Biochemist: Our target is an adenylate kinase from Candidatus Blackburnbacteria. How does a 66-residue minibinder cope with a site that mixes exposed backbone, clustered positive charges and greasy patches?

Target: MIIFLMGTVGSGKSTQAGLLSQKLGAHHLNMGGLLREVADGNNEDAQTVKNLIEKGEFVSDELVTKLVKEYLEGKDKVVMEGFPRTLAQASESGIIPDQVVYINLPDDVSKKRLTARGRIDDTEETIAKRLAIYHKQTEPILEYYRSEGKLIEIDGNRTIPEVAQDIARQVALNV

Starting binder: QLPDYEEDEYLQAYKIAELRRYMVREGWSREQYRQVLLGNPSYGLTPEALERLLREYSEAQAAAAQ

Structural biologist: It lays a loop along the target's glycine-rich phosphate-binding loop and helices against the neighbouring surface. All structures and binding effects here are model predictions, which experiments might contradict. Each variant is compared with the incumbent, the best design so far.

Biochemist: Take P3H/Y22F. Binder P3 grazes target F58, and binder Y22 rests on target L19, P161 and A164. How would you classify it?

Structural biologist: As affinity-enhancing in the prediction, so both edits carry forward. H3 makes no steady contact, while F22 keeps the same partners. Removing a hydroxyl plausibly suits that nonpolar patch, though either edit could be responsible.

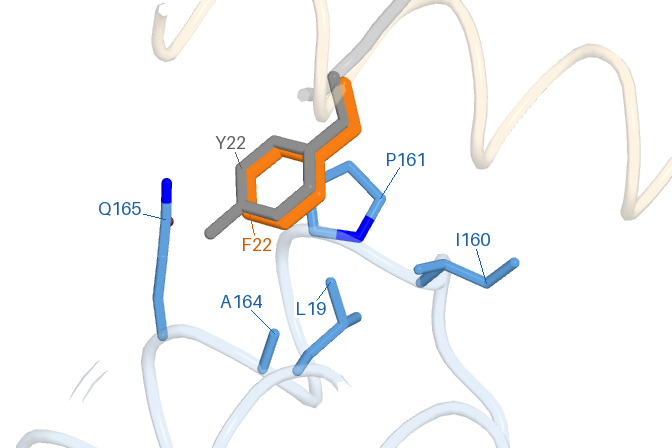
Y22F beside target L19, P161 and A164, with the old side chain gray, the new one orange and target residues blue. Here and below, any dashes link polar atoms that lie close in one sampled model; the text counts only contacts that most of the models share.

Biochemist: Binder Q1 touches target F58 and hydrogen-bonds to the G56 backbone; binder Y10 lies against target R117 and R119. Would Q1S/Y10E compromise the hold?

Structural biologist: Unlikely; the predicted hold stays about the same, and the incumbent stands. S1 only touches G56, and E10 still meets both arginines. Neither original side chain looks essential.

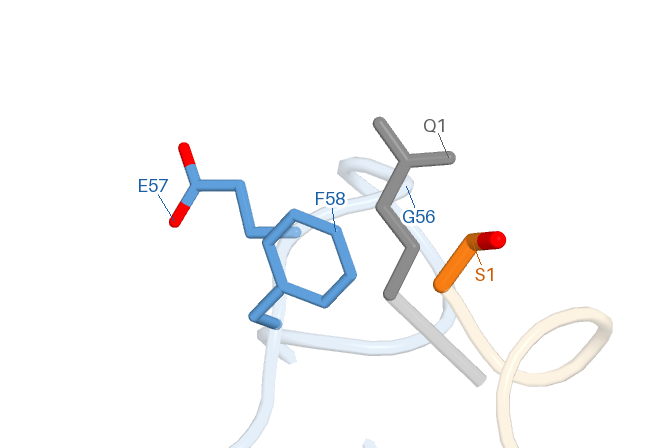
Q1S near target G56, E57 and F58.

Biochemist: Y10K/V36L replaces binder Y10, on those arginines, and binder V36, which sits on target G18 and L19. Would the binder fare better against the target, or worse?

Structural biologist: Far worse, by prediction, with no reliable pose. Lysine might be repelled by the arginines, or leucine might crowd the helix at G18, but there are no trustworthy contacts to check.

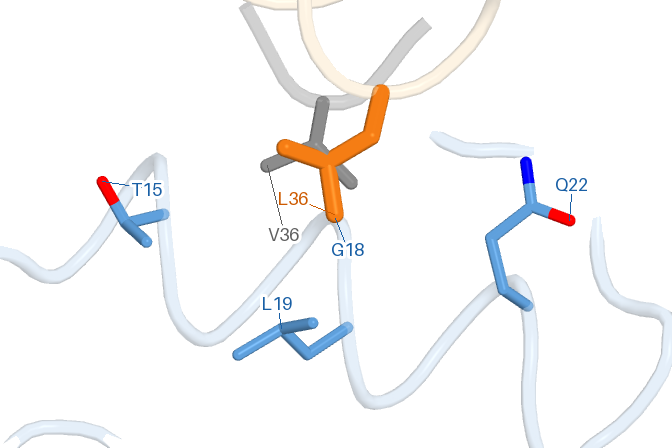
V36L near target G18, L19 and Q22.

Biochemist: Binder F22 covers its nonpolar patch, and binder Q32 touches target Q22. What is the consequence of F22K/Q32H?

Structural biologist: Greatly reduced predicted binding, again without a credible pose. Putting a charge against target L19 and P161 is the likelier problem, though that is inference.

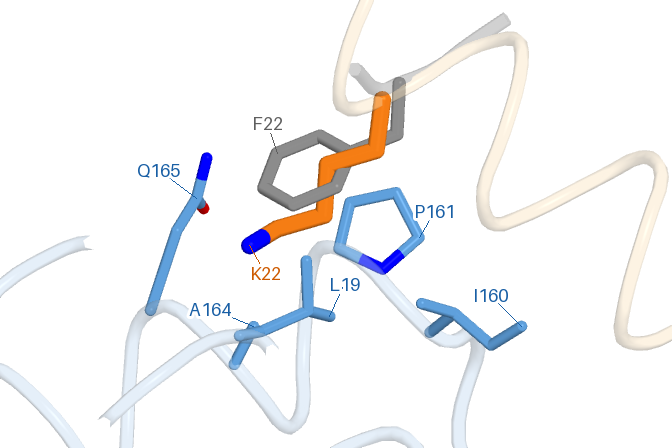
F22K, laid onto the earlier design's pose, near target L19, P161 and A164.

Biochemist: Binder Q12 touches target R117, and binder Y43 hydrogen-bonds to target T15. Does Q12D/Y43F improve binding?

Structural biologist: Yes, predicted binding rises greatly, and this becomes the incumbent. D12 has no steady contact, F43 settles against target S14, and binder Y10 gains target R113. The hydroxyl may have been costly to bury, or aspartate may suit the positive surroundings; the contacts don't settle it.

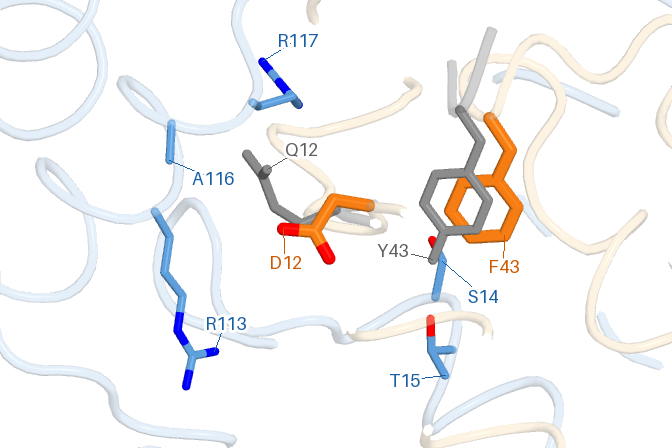
Y43F and Q12D near target S14, T15, R113 and R117.

Biochemist: Binder E9 lies on target G12 and S14, hydrogen-bonding to the K13 and S14 backbone despite target E81 nearby. Binder R25 brushes target P161 and Q165. Which class is E9L/R25L?

Structural biologist: Strongly affinity-reducing, in the model. L9 only skims target G12 and R117, and L25 has no steady contact. The carboxylate probably stands in for phosphate, accepting backbone hydrogen bonds as leucine cannot.

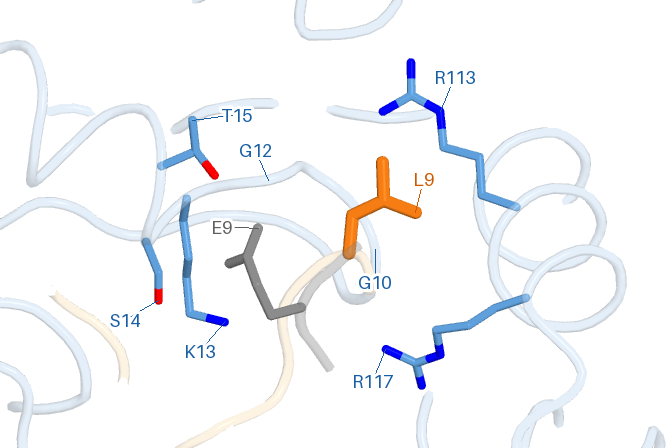
E9L beside target G12, K13, S14 and R117.

Biochemist: Binder E7 forms a salt bridge with target K13, and binder Q35 just reaches target Q22. Would E7W/Q35T loosen the hold?

Structural biologist: Yes, severely, the prediction says. W7 lies against target V9 and R130, and T35 touches Q22. A bulky neutral ring presumably cannot replace a charge pair in this basic cleft.

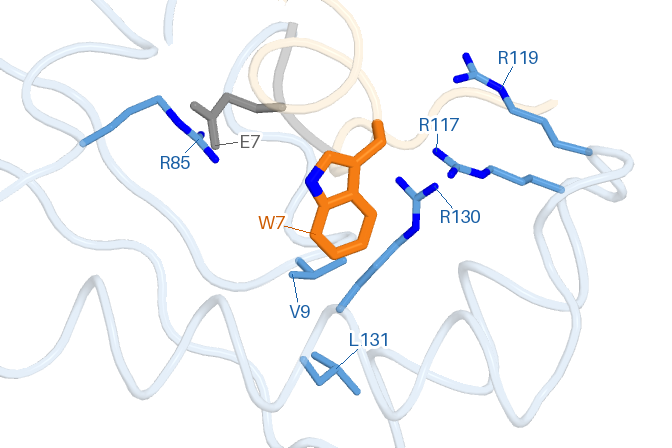
E7W near target V9, R85 and R130, with the old binder laid onto the new pose.

Biochemist: L2A/E9F changes that loop-bound E9 and binder L2, which nestles among target G32, L35, R36 and I53. Better or worse?

Structural biologist: Predicted to be worse. A2 loses steady contact, and F9 touches target G12 and T15 without the backbone hydrogen bonds. Either loss could explain it.

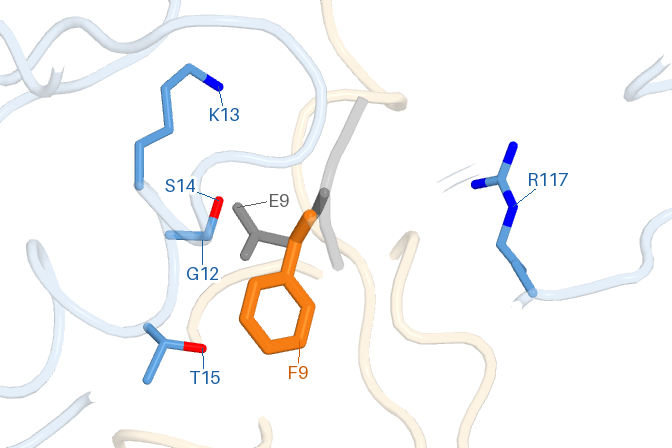
E9F beside target G12, K13, S14 and T15.

Biochemist: And the consequence of E9R/F43Y, starting from E9 on the target backbone and F43 against target S14?

Structural biologist: Reduced predicted binding. R9 forms salt bridges with target D121 and D122 but sits near target R119 and R130, while Y43 regains the T15 hydrogen bond. These apparently don't make up for leaving the phosphate-binding loop, and the restored hydroxyl may cost something too.

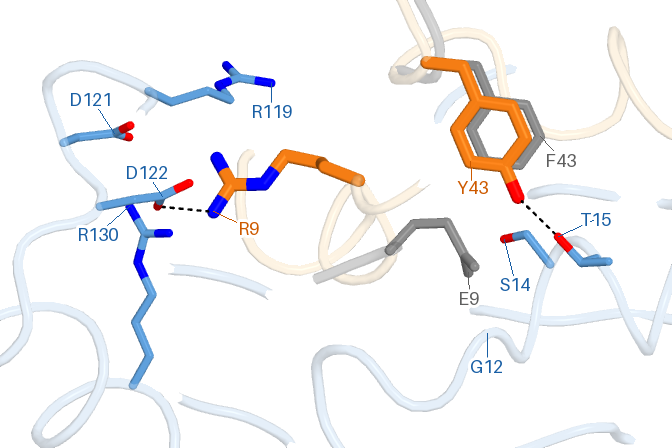
E9R and F43Y with target T15, R119, D121, D122 and R130.

Biochemist: Binder D8 touches target V9 and L114, bonds backbone to backbone with G10, and pairs with R117 and R130. With E9 its neighbour on that loop, does D8N/E9M help?

Structural biologist: No, computed binding falls sharply. N8 merely touches target R117, and M9 target G12. Neutralising both acids removes their salt bridges and hydrogen bonds, which probably unseats the binder's loop.

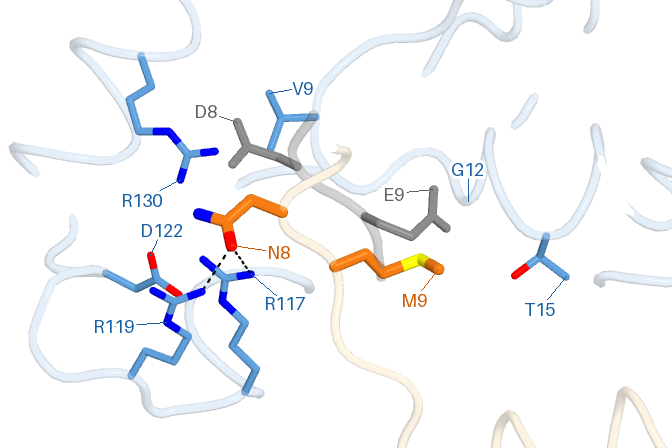
D8N and E9M near target V9, G12, R117 and R130.

Biochemist: Classify F22M/V36L. Binder F22 now spans target L19, P161, A164 and Q165, and V36 still sits on target G18 and L19.

Structural biologist: Strongly affinity-reducing, as modelled. M22 keeps L19 and P161 but loses A164 and Q165; L36 keeps valine's partners. Methionine may cover the patch less well than a ring. However, V36L is in another large drop too, so it stays under suspicion.

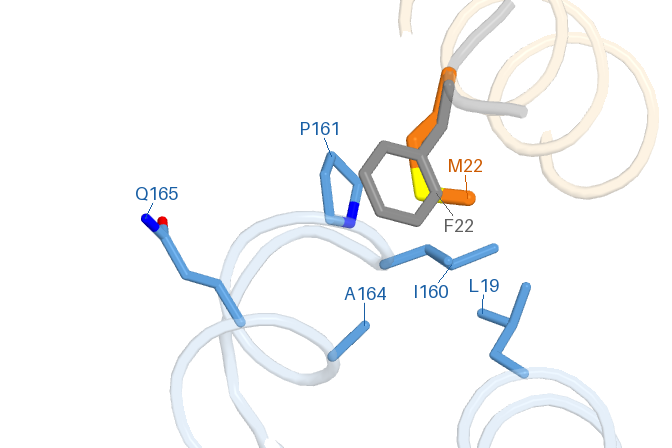
F22M near target L19, P161, A164 and Q165.

Biochemist: Binder W28 lies on target L19, Q22 and K23, with binder Q32 also on Q22. Would W28F/Q32H compromise the hold?

Structural biologist: Unlikely; the expected hold is about unchanged, and the incumbent stays. F28 keeps Q22 and K23, and H32 keeps Q22. This edge seems tolerant, which points to F22K as the problem in the earlier Q32H pairing.

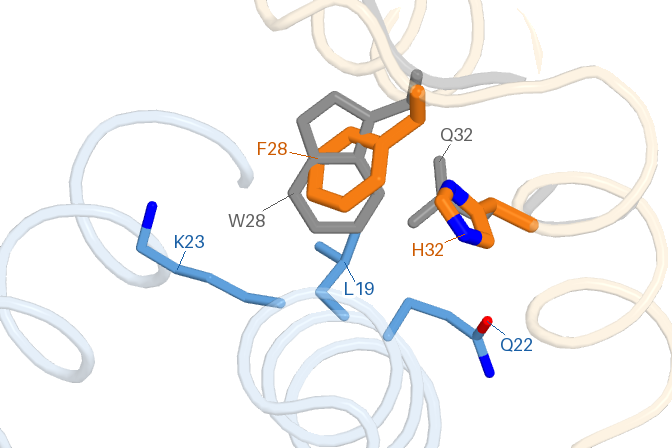
W28F and Q32H beside target L19, Q22 and K23.

Biochemist: Binder K15 touches target I160, close to the like charge of target R113. Is K15I/F22Y, which also alters the ring on the P161 patch, better or worse?

Structural biologist: Much worse, by prediction. I15 touches target T15 and I160, Y22 lacks the A164 and Q165 contacts, and binder E9 loses its bond to the target K13 backbone. That fits a preference for phenylalanine at 22, though isoleucine could be disturbing the fit as well.

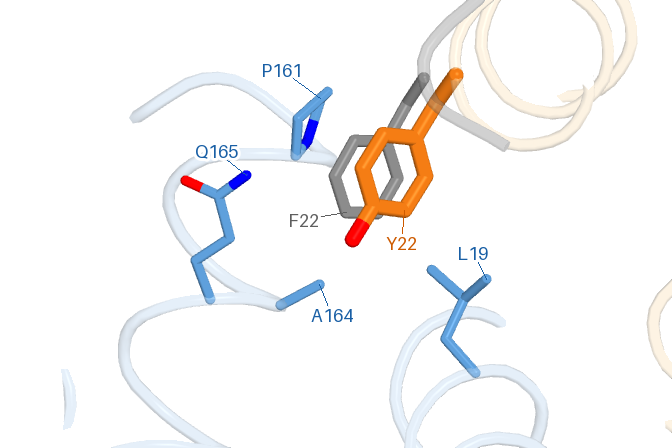
F22Y near target L19, P161, A164 and Q165.

Biochemist: What follows from E9L/P41Y? Binder E9 holds the target backbone as before, and binder P41 rests on target G33 and R36.

Structural biologist: Greatly reduced binding is predicted. L9 hardly reaches target T15, Y41 keeps only G33, and binder N40 loses its hydrogen bond to target S14. Every variant replacing E9 fares worse in the model, which implicates that carboxylate, although each carries a second edit.

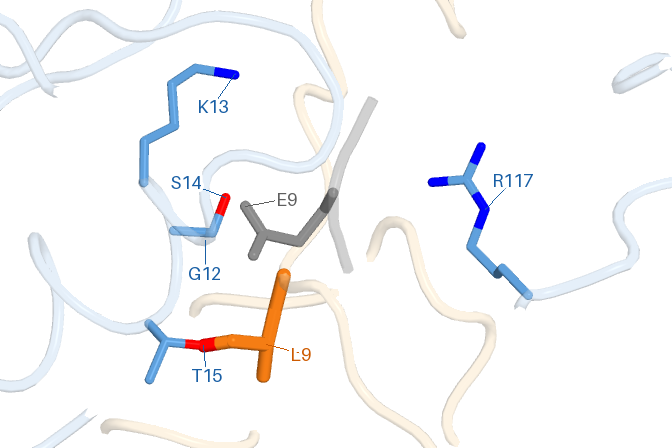
E9L near target G12, K13, S14 and T15.

Biochemist: Binder A13 has no steady target contact, while W28 lies on target L19, Q22 and K23. Does A13P/W28Y improve binding?

Structural biologist: Yes, predicted binding goes up, and both edits are kept. P13 stays clear of the target, and Y28 touches only Q22. Binder E9 gains a hydrogen bond to target T15, and binder Q32 one to Q22. Proline might steady the start of its helix, just after the acidic loop, but neither edit is isolated.

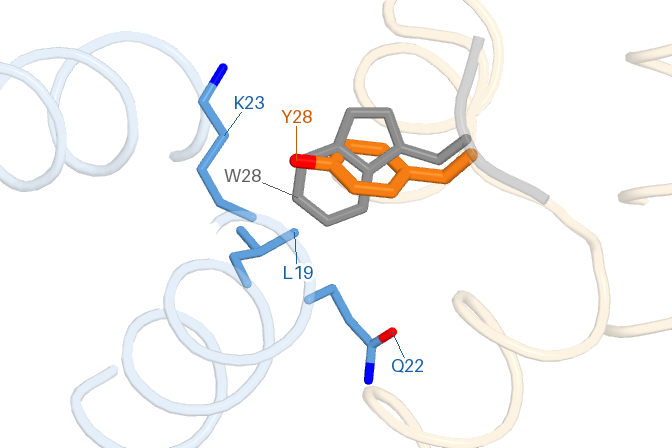
W28Y beside target L19, Q22 and K23.

Biochemist: So which design is best overall?

Structural biologist: That one, carrying P3H/Q12D/A13P/Y22F/W28Y/Y43F. It is predicted to bind far better than the start, with a confidently modelled interface.

Final binder: QLHDYEEDEYLDPYKIAELRRFMVREGYSREQYRQVLLGNPSFGLTPEALERLLREYSEAQAAAAQ

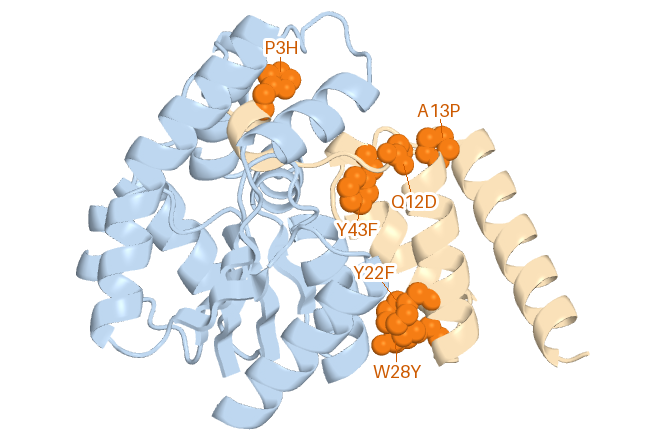
The final complex, with the target pale blue, the binder pale orange and side chains that differ from the start as orange spheres.

Biochemist: What does this target want from a binder?

Structural biologist: The predictions favor an acidic loop in the phosphate site: binder E9 hydrogen-bonding to the backbone of target G12, K13 and S14, with binder D8 and E7 pairing with target K13 and R130 in the final model. They also favor nonpolar contacts around it: binder F22 on target L19, P161 and A164, compact V36 against target G18, L2 on target L35, and probably F43 against target S14. Binder positions 1, 28 and 32 look more forgiving.

They disfavor neutralising or reversing the loop's acids, putting lysine, methionine or tyrosine at binder position 22, and enlarging V36 to leucine. Since the edits come in pairs, the repeated pattern at E9 and F22 is firmer guidance than any single comparison.